Changing a minibinder against a Bacteroidota HSP90-like ATPase domain

A tyrosine near the end of a strand marks this site on a histidine kinase/HSP90-like ATPase domain-containing protein from Bacteroidota. Beside it lies a sheet surface mixing nonpolar and charged side chains, and a 69-residue minibinder meets the site with a helix and two strands. All structures and changes in binding described here are predicted, not measured.

Target: MKESVHCPAEICLNTWVTEWLSEHAAAIQEPAVKVCNHIPASVMVRNNAGGIRHLLGKLLQVVLEHAQGGCVSISAKIYSDVVLVHVRDNNSPDYGAIDEGLQRWKPAARELGGFLDVTSQRKKQTTVAFSFPQSGRLFH

Starting binder, the first running best: MSANEIISEFIKKLWEVGVFLVDFDDPDGDDPGKLTFKDEDGNEYVVEAENEEELKEKLEEVLEEAKKR

Changed residues always belong to the binder, and the partners they touch belong to the target.

Mutant 1. Ile11, on the binder's first helix, touches Tyr79 and Val82, while Phe24, on its first strand, touches Lys77 and Leu84. Would changing Ile11 to Lys and Phe24 to Leu weaken or strengthen predicted binding? Result: Much weaker, most likely. No reliable bound arrangement emerges, so new contacts are unknown. A charge on the nonpolar Tyr79 and Val82 patch may be responsible.

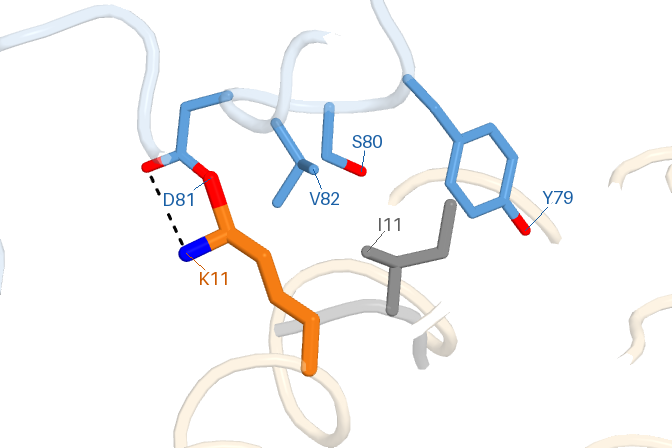
Ile11 to Lys near Tyr79 and Val82, with the old side chain gray, the new one orange and target residues blue. Throughout, dashed lines are the polar contacts of just the one model drawn; the text goes by what most predictions agree on, which may be fewer bonds.

Mutant 2. On the first helix, Asn4 grazes Tyr79 and Ile7 rests against it. What do Asn4 to Tyr and Ile7 to Ala do to affinity? Result: They raise predicted affinity, giving a new running best. Tyr4 lies against Tyr79 and hydrogen-bonds to the Ser80 backbone, while Ala7 makes no lasting contact. The added ring may compensate for the smaller neighbor.

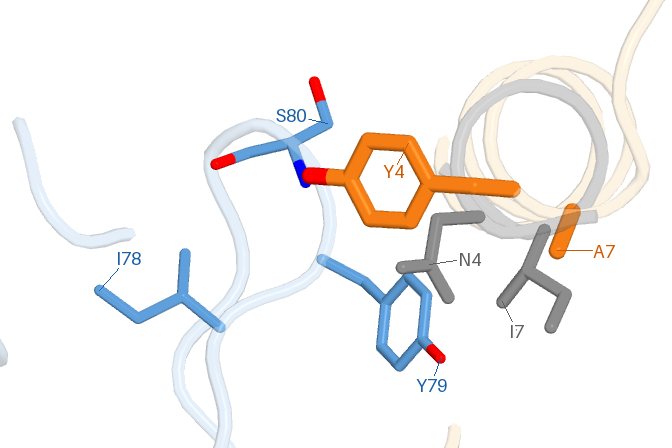
Asn4 to Tyr and Ile7 to Ala near Ile78, Tyr79 and Ser80.

Mutant 3. Ile11 touches Tyr79 and Val82; Phe24 now meets Tyr79 and bonds through its backbone to Lys77. Is Ile11 to Val with Phe24 to Asn a gain, a loss or neutral? Result: A predicted gain, and both changes carry forward. Val11 keeps both partners and Asn24 hydrogen-bonds to Tyr79. Binder Tyr4 loses its Ser80 bond but reaches Lys77, and binder Ser8 meets Tyr79. Smaller side chains may let the binder settle around that ring.

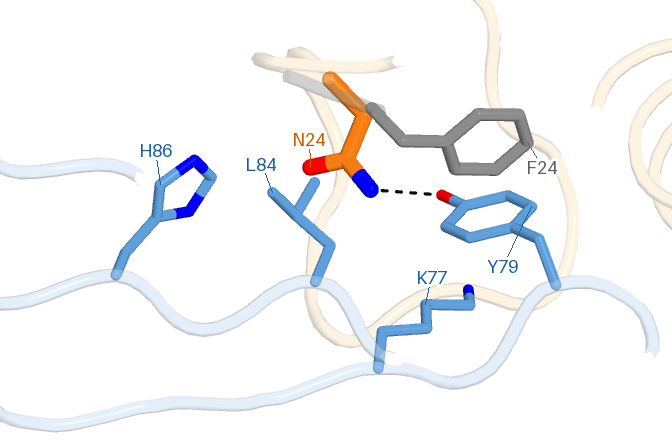
Phe24 to Asn near Lys77, Tyr79, Leu84 and His86.

Mutant 4. Helix residue Ser8 touches Tyr79 and hydrogen-bonds to Ser80; strand residue Leu21 touches Tyr79 and Leu84, its backbone bonding to Ser131. Do Ser8 to Trp and Leu21 to Tyr weaken binding? Result: Yes, predicted binding is far weaker. Trp8 keeps only Ser80, Tyr21 loses the Ser131 bond, and binder Tyr4 and Asn24 lose hydrogen bonds too. Two larger rings probably crowd the fit.

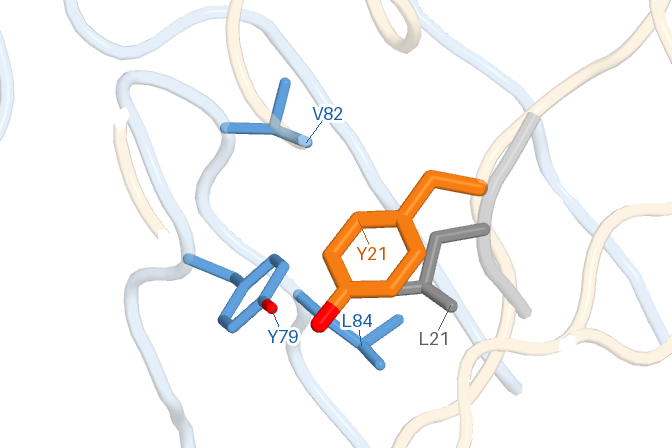
Leu21 to Tyr near Tyr79, Val82 and Leu84.

Mutant 5. Phe20, on the first strand, rests on Arg110 and Phe115, and Asn24 bonds to Tyr79. What is expected of Phe20 to Lys with Asn24 to Phe? Result: Predicted binding is greatly impaired relative to the running best. Phe24 reaches Lys77, Tyr79, Leu84 and His86, but Lys20 keeps only Phe115. An aromatic ring can lie against arginine, whereas lysine may be repelled.

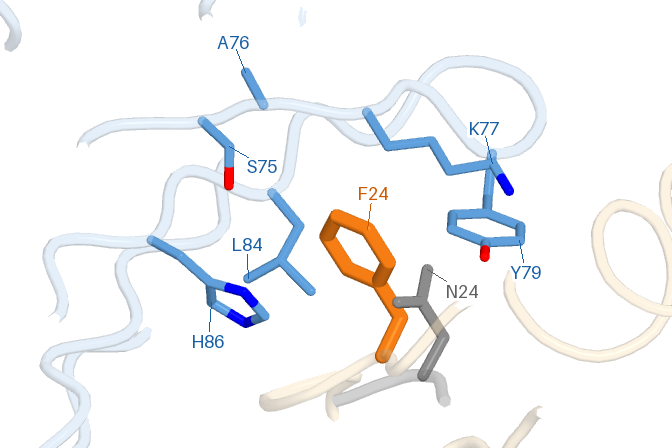
Asn24 to Phe near Lys77, Tyr79, Leu84 and His86.

Mutant 6. Val11 sits against Tyr79 and Val82, and Asn24 bonds to Tyr79. Do Val11 to Met and Asn24 to Pro increase affinity? Result: No, they reduce predicted affinity. Met11 keeps the same partners, and Pro24 touches Tyr79, Leu84 and His86 without the hydrogen bond. Losing that bond, or placing proline in a strand, may be costly.

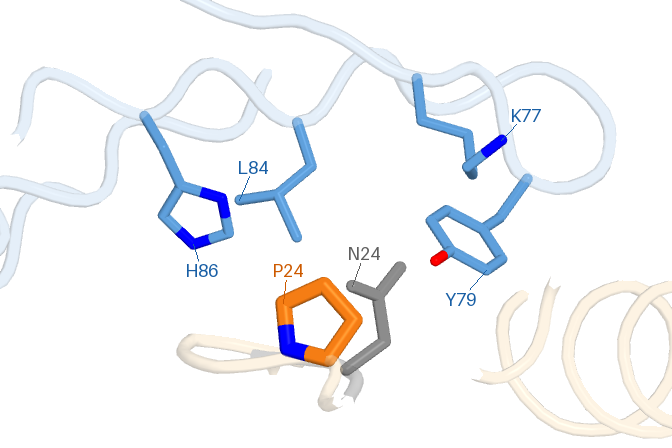
Asn24 to Pro near Tyr79, Leu84 and His86.

Mutant 7. Helix residue Trp15 touches Val82, Gly114, Ser131, Phe132 and Phe139 and bonds to the Gly113 backbone; Phe20 meets Arg110 and Phe115. Is the mutant combining Trp15 to His with Phe20 to Pro predicted to bind more weakly or more strongly? Result: Far more weakly, according to the prediction. His15 retains only Val82 and the Gly113 bond, and Pro20 loses Arg110. Proline may also distort the strand.

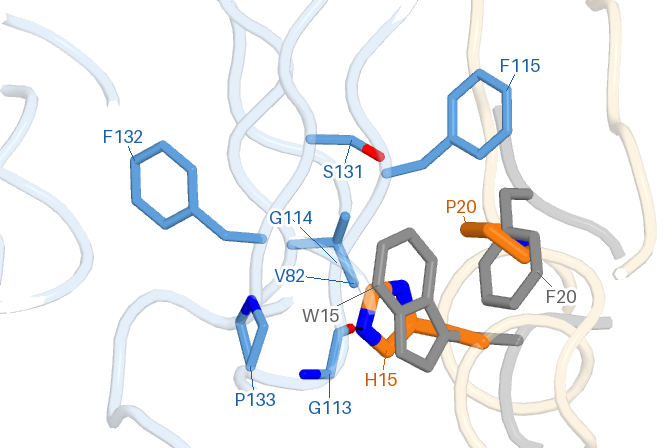
Trp15 to His and Phe20 to Pro near Val82, Gly113 and Phe115.

Mutant 8. Helix residue Lys12 brushes Ser80, and loop residue Glu40 forms a salt bridge with Arg110. How do Lys12 to Pro and Glu40 to Leu affect affinity? Result: Predicted affinity is about unchanged, so neither is kept. Pro12 rests on Ser80, binder Ser8 loses its bond there, and Leu40 touches Arg110 and Phe115. Nonpolar contact may offset the missing salt bridge.

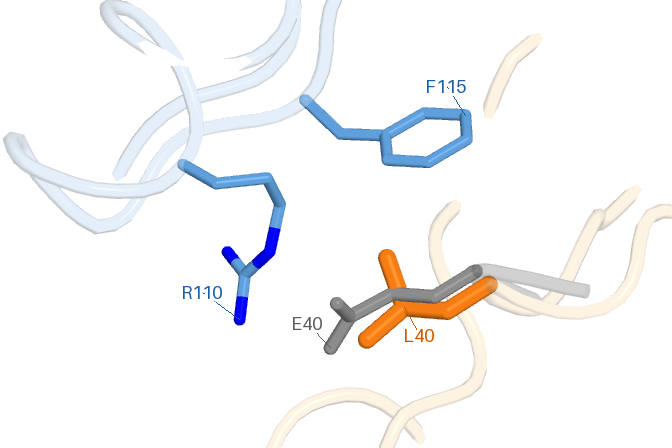
Glu40 to Leu near Arg110 and Phe115.

Mutant 9. Helix residue Glu16 skims Phe139, and Phe20 lies against Arg110 and Phe115. Is Glu16 to Val with Phe20 to Leu a gain, a loss or neutral? Result: A predicted loss. Val16 remains peripheral, and Leu20 trades Arg110 for Gly114. The strand seems to shift: binder Val22 loses its backbone bond to His86, and binder Asp23 exchanges its Arg88 salt bridge for hydrogen bonds to His86 and Thr119.

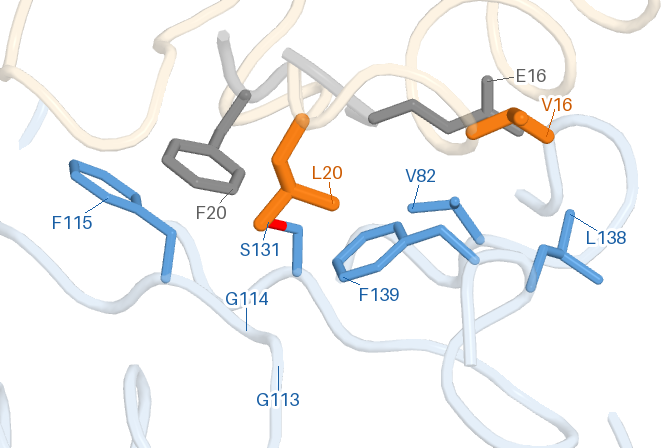
Phe20 to Leu and Glu16 to Val near Gly114, Phe115 and Phe139.

Mutant 10. Ala7 now touches Tyr79, and Glu16 only grazes Phe139. Do Ala7 to Val and Glu16 to Ala weaken binding? Result: No, predicted binding is roughly unchanged, and the running best stands. Val7 keeps Tyr79 and Ala16 brushes Phe139 and His140. Both positions seem tolerant, although binder Leu21 loses its Ser131 bond.

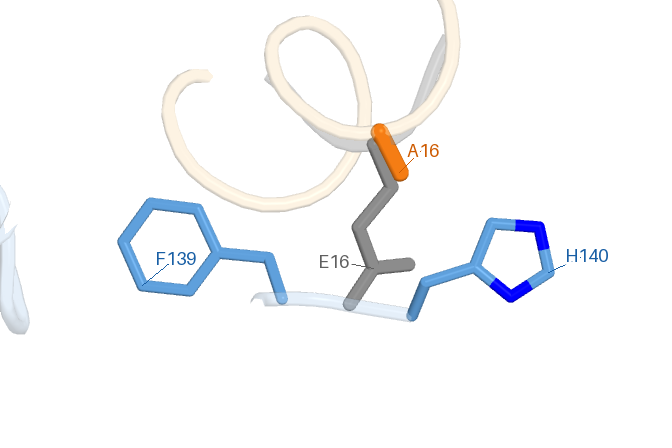
Glu16 to Ala near Phe139 and His140.

Mutant 11. Lys12 brushes Ser80, while Trp15 spans Val82 to Phe139 and bonds to Gly113. What is expected of Lys12 to Pro with Trp15 to His? Result: Predicted binding improves, making this the running best. Both new residues touch Val82, and His15 keeps the Gly113 bond. With tryptophan's other contacts and binder Ser8's bond to Ser80 gone, the contacts do not explain the gain. It does suggest that Pro20 was the trouble in mutant 7.

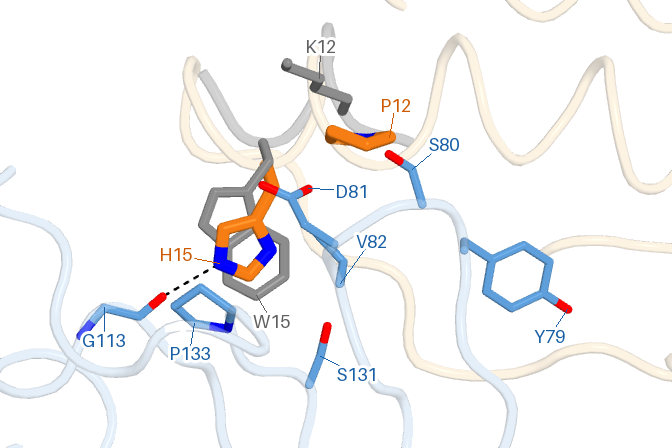
Trp15 to His and Lys12 to Pro near Ser80, Val82 and Gly113.

Mutant 12. Pro12 touches Val82, and Lys38, on the second strand, touches Phe115 and forms a salt bridge with Asp117. Do Pro12 to Ile and Lys38 to Asn increase affinity? Result: No, predicted affinity falls. Ile12 adds Ser80 and Phe139, but Asn38 offers Asp117 only a hydrogen bond. The lost charge pairing may outweigh the extra contact.

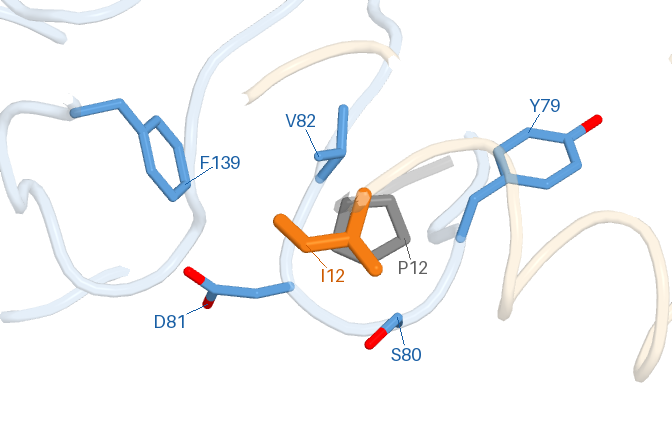
Pro12 to Ile near Ser80, Val82 and Phe139.

Mutant 13. Phe20 meets Arg110 and Phe115, and Asn24 bonds to Tyr79. Would Phe20 to Ile with Asn24 to Pro weaken or strengthen predicted binding? Result: Weaker, most likely. Ile20 leaves Arg110 for Leu84, Ala129 and Ser131, and Pro24 touches only His86. Binder Leu21's backbone bond moves from Ser131 to His86, suggesting that the strand has slipped.

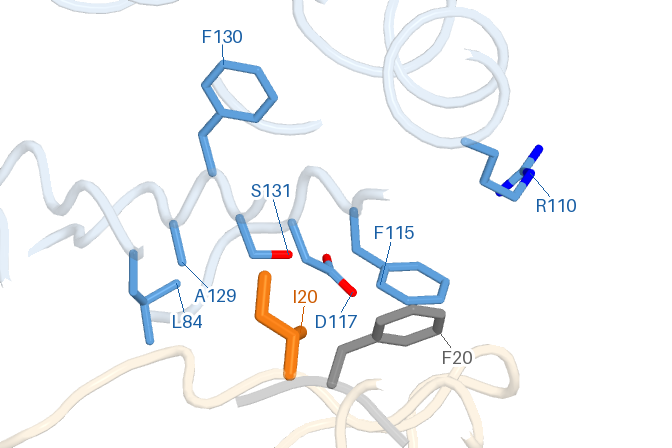
Phe20 to Ile near Leu84, Arg110, Phe115 and Ser131.

Mutant 14. Phe20 rests on Arg110 and Phe115, while Leu35, on the second strand, scarcely reaches Tyr79. What do Phe20 to Leu and Leu35 to Tyr do to affinity? Result: They sharply reduce predicted affinity. Leu20 keeps both partners and Tyr35 lies against Tyr79, so the contacts give no explanation. Leucine may be a poor substitute for a flat ring, or Tyr35 may crowd the binder.

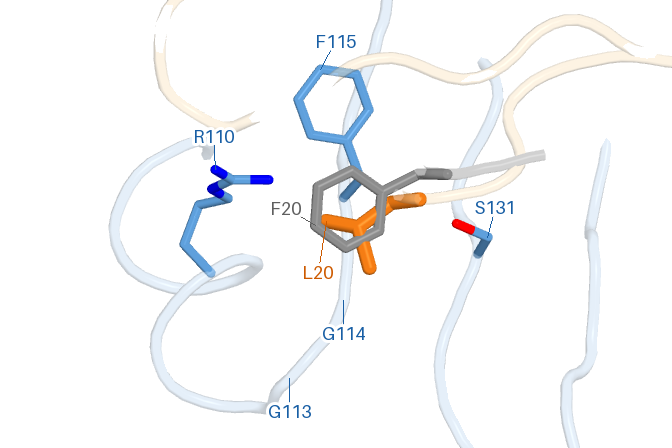
Phe20 to Leu near Arg110 and Phe115.

Mutant 15. His15 touches Val82 and bonds to Gly113; Phe20 meets Arg110 and Phe115. Is His15 to Thr with Phe20 to Lys a gain, a loss or neutral? Result: A predicted loss. Thr15 seems too short to keep the hydrogen bond. Lys20 retains Phe115 and bonds to the Gly114 backbone, but again loses Arg110.

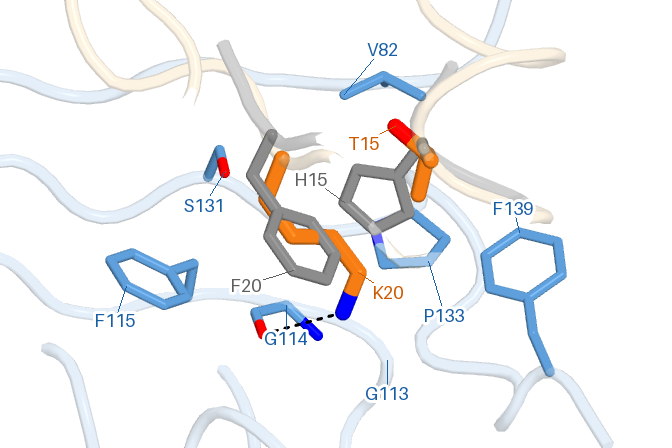
Phe20 to Lys and His15 to Thr near Val82, Gly113, Gly114 and Phe115.

Mutant 16. Phe20 lies against Arg110 and Phe115, while loop residue Pro27 has no lasting partner. Do Phe20 to Ile and Pro27 to Glu weaken binding? Result: Yes, greatly, according to the prediction. Ile20 keeps only Phe115 and Glu27 finds no stable contact, making the missing ring the likelier cause.

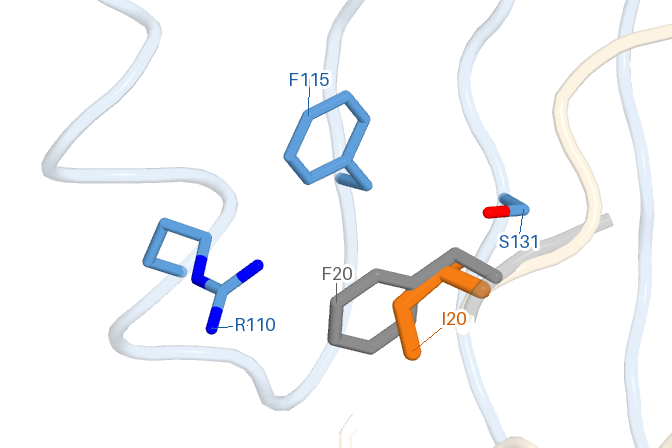
Phe20 to Ile near Arg110, Phe115 and Ser131.

Mutant 17. Tyr4 touches Lys77, Ile78 and Tyr79 and bonds to the Ile78 backbone; Pro27 remains unengaged. What is expected of Tyr4 to Phe with Pro27 to Glu? Result: Predicted binding is comparable, so neither change is kept. Phe4 holds Lys77 and Tyr79 but loses Ile78, while Glu27 bonds to Ser75 and forms a salt bridge with Arg88. Either the hydroxyl matters little or the new bonds compensate.

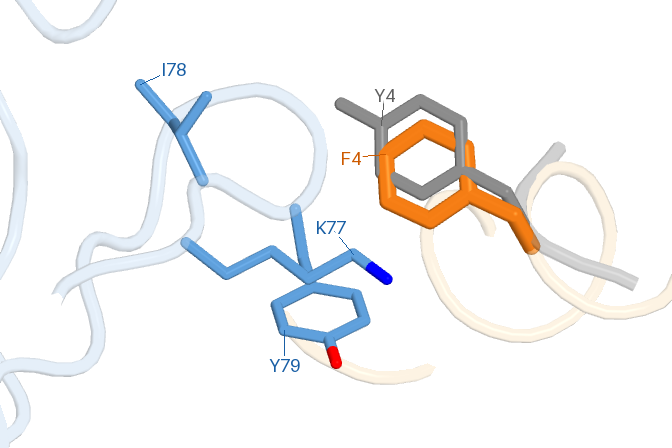
Tyr4 to Phe near Lys77, Ile78 and Tyr79.

The overall best is mutant 11, which carries Tyr4, Ala7, Val11, Pro12, His15 and Asn24. It is predicted to bind far better than the starting binder, with a confidently modelled interface.

Final binder: MSAYEIASEFVPKLHEVGVFLVDNDDPDGDDPGKLTFKDEDGNEYVVEAENEEELKEKLEEVLEEAKKR

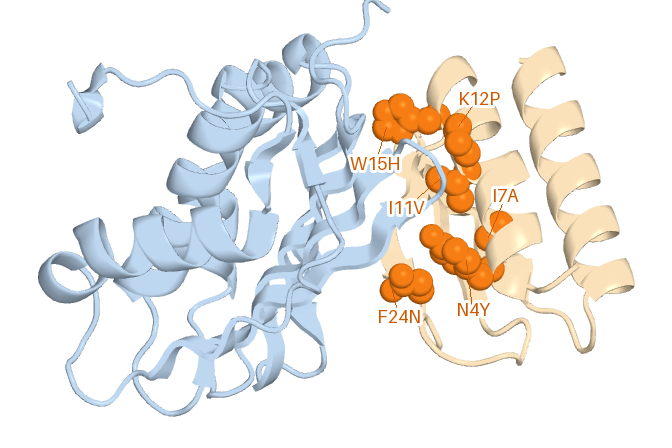
The whole final complex, with the target pale blue, the binder pale orange and side chains that differ from the start as orange spheres.

What does this target want? Because changes came in pairs, single preferences remain inferences. Around target Tyr79 and Val82, the predictions favor an aromatic ring at binder position 4, compact side chains at 7, 8 and 11, and a hydrogen-bonding Asn24. They favor Pro12 together with His15, which reaches the target's Gly113 backbone.

Along the sheet, they favor Phe20 against target Arg110 and Phe115: every mutant replacing it has weaker predicted binding. The binder's Leu21 and Val22 supply backbone bonds to target Ser131 and His86, and its Asp23, Lys38 and Glu40 pair with target Arg88, Asp117 and Arg110, though Glu40 seems replaceable. The predictions argue against a charge at 11, proline at 20 or 24, and bulky rings at 8 and 21 together, and they do not reward extra contacts alone.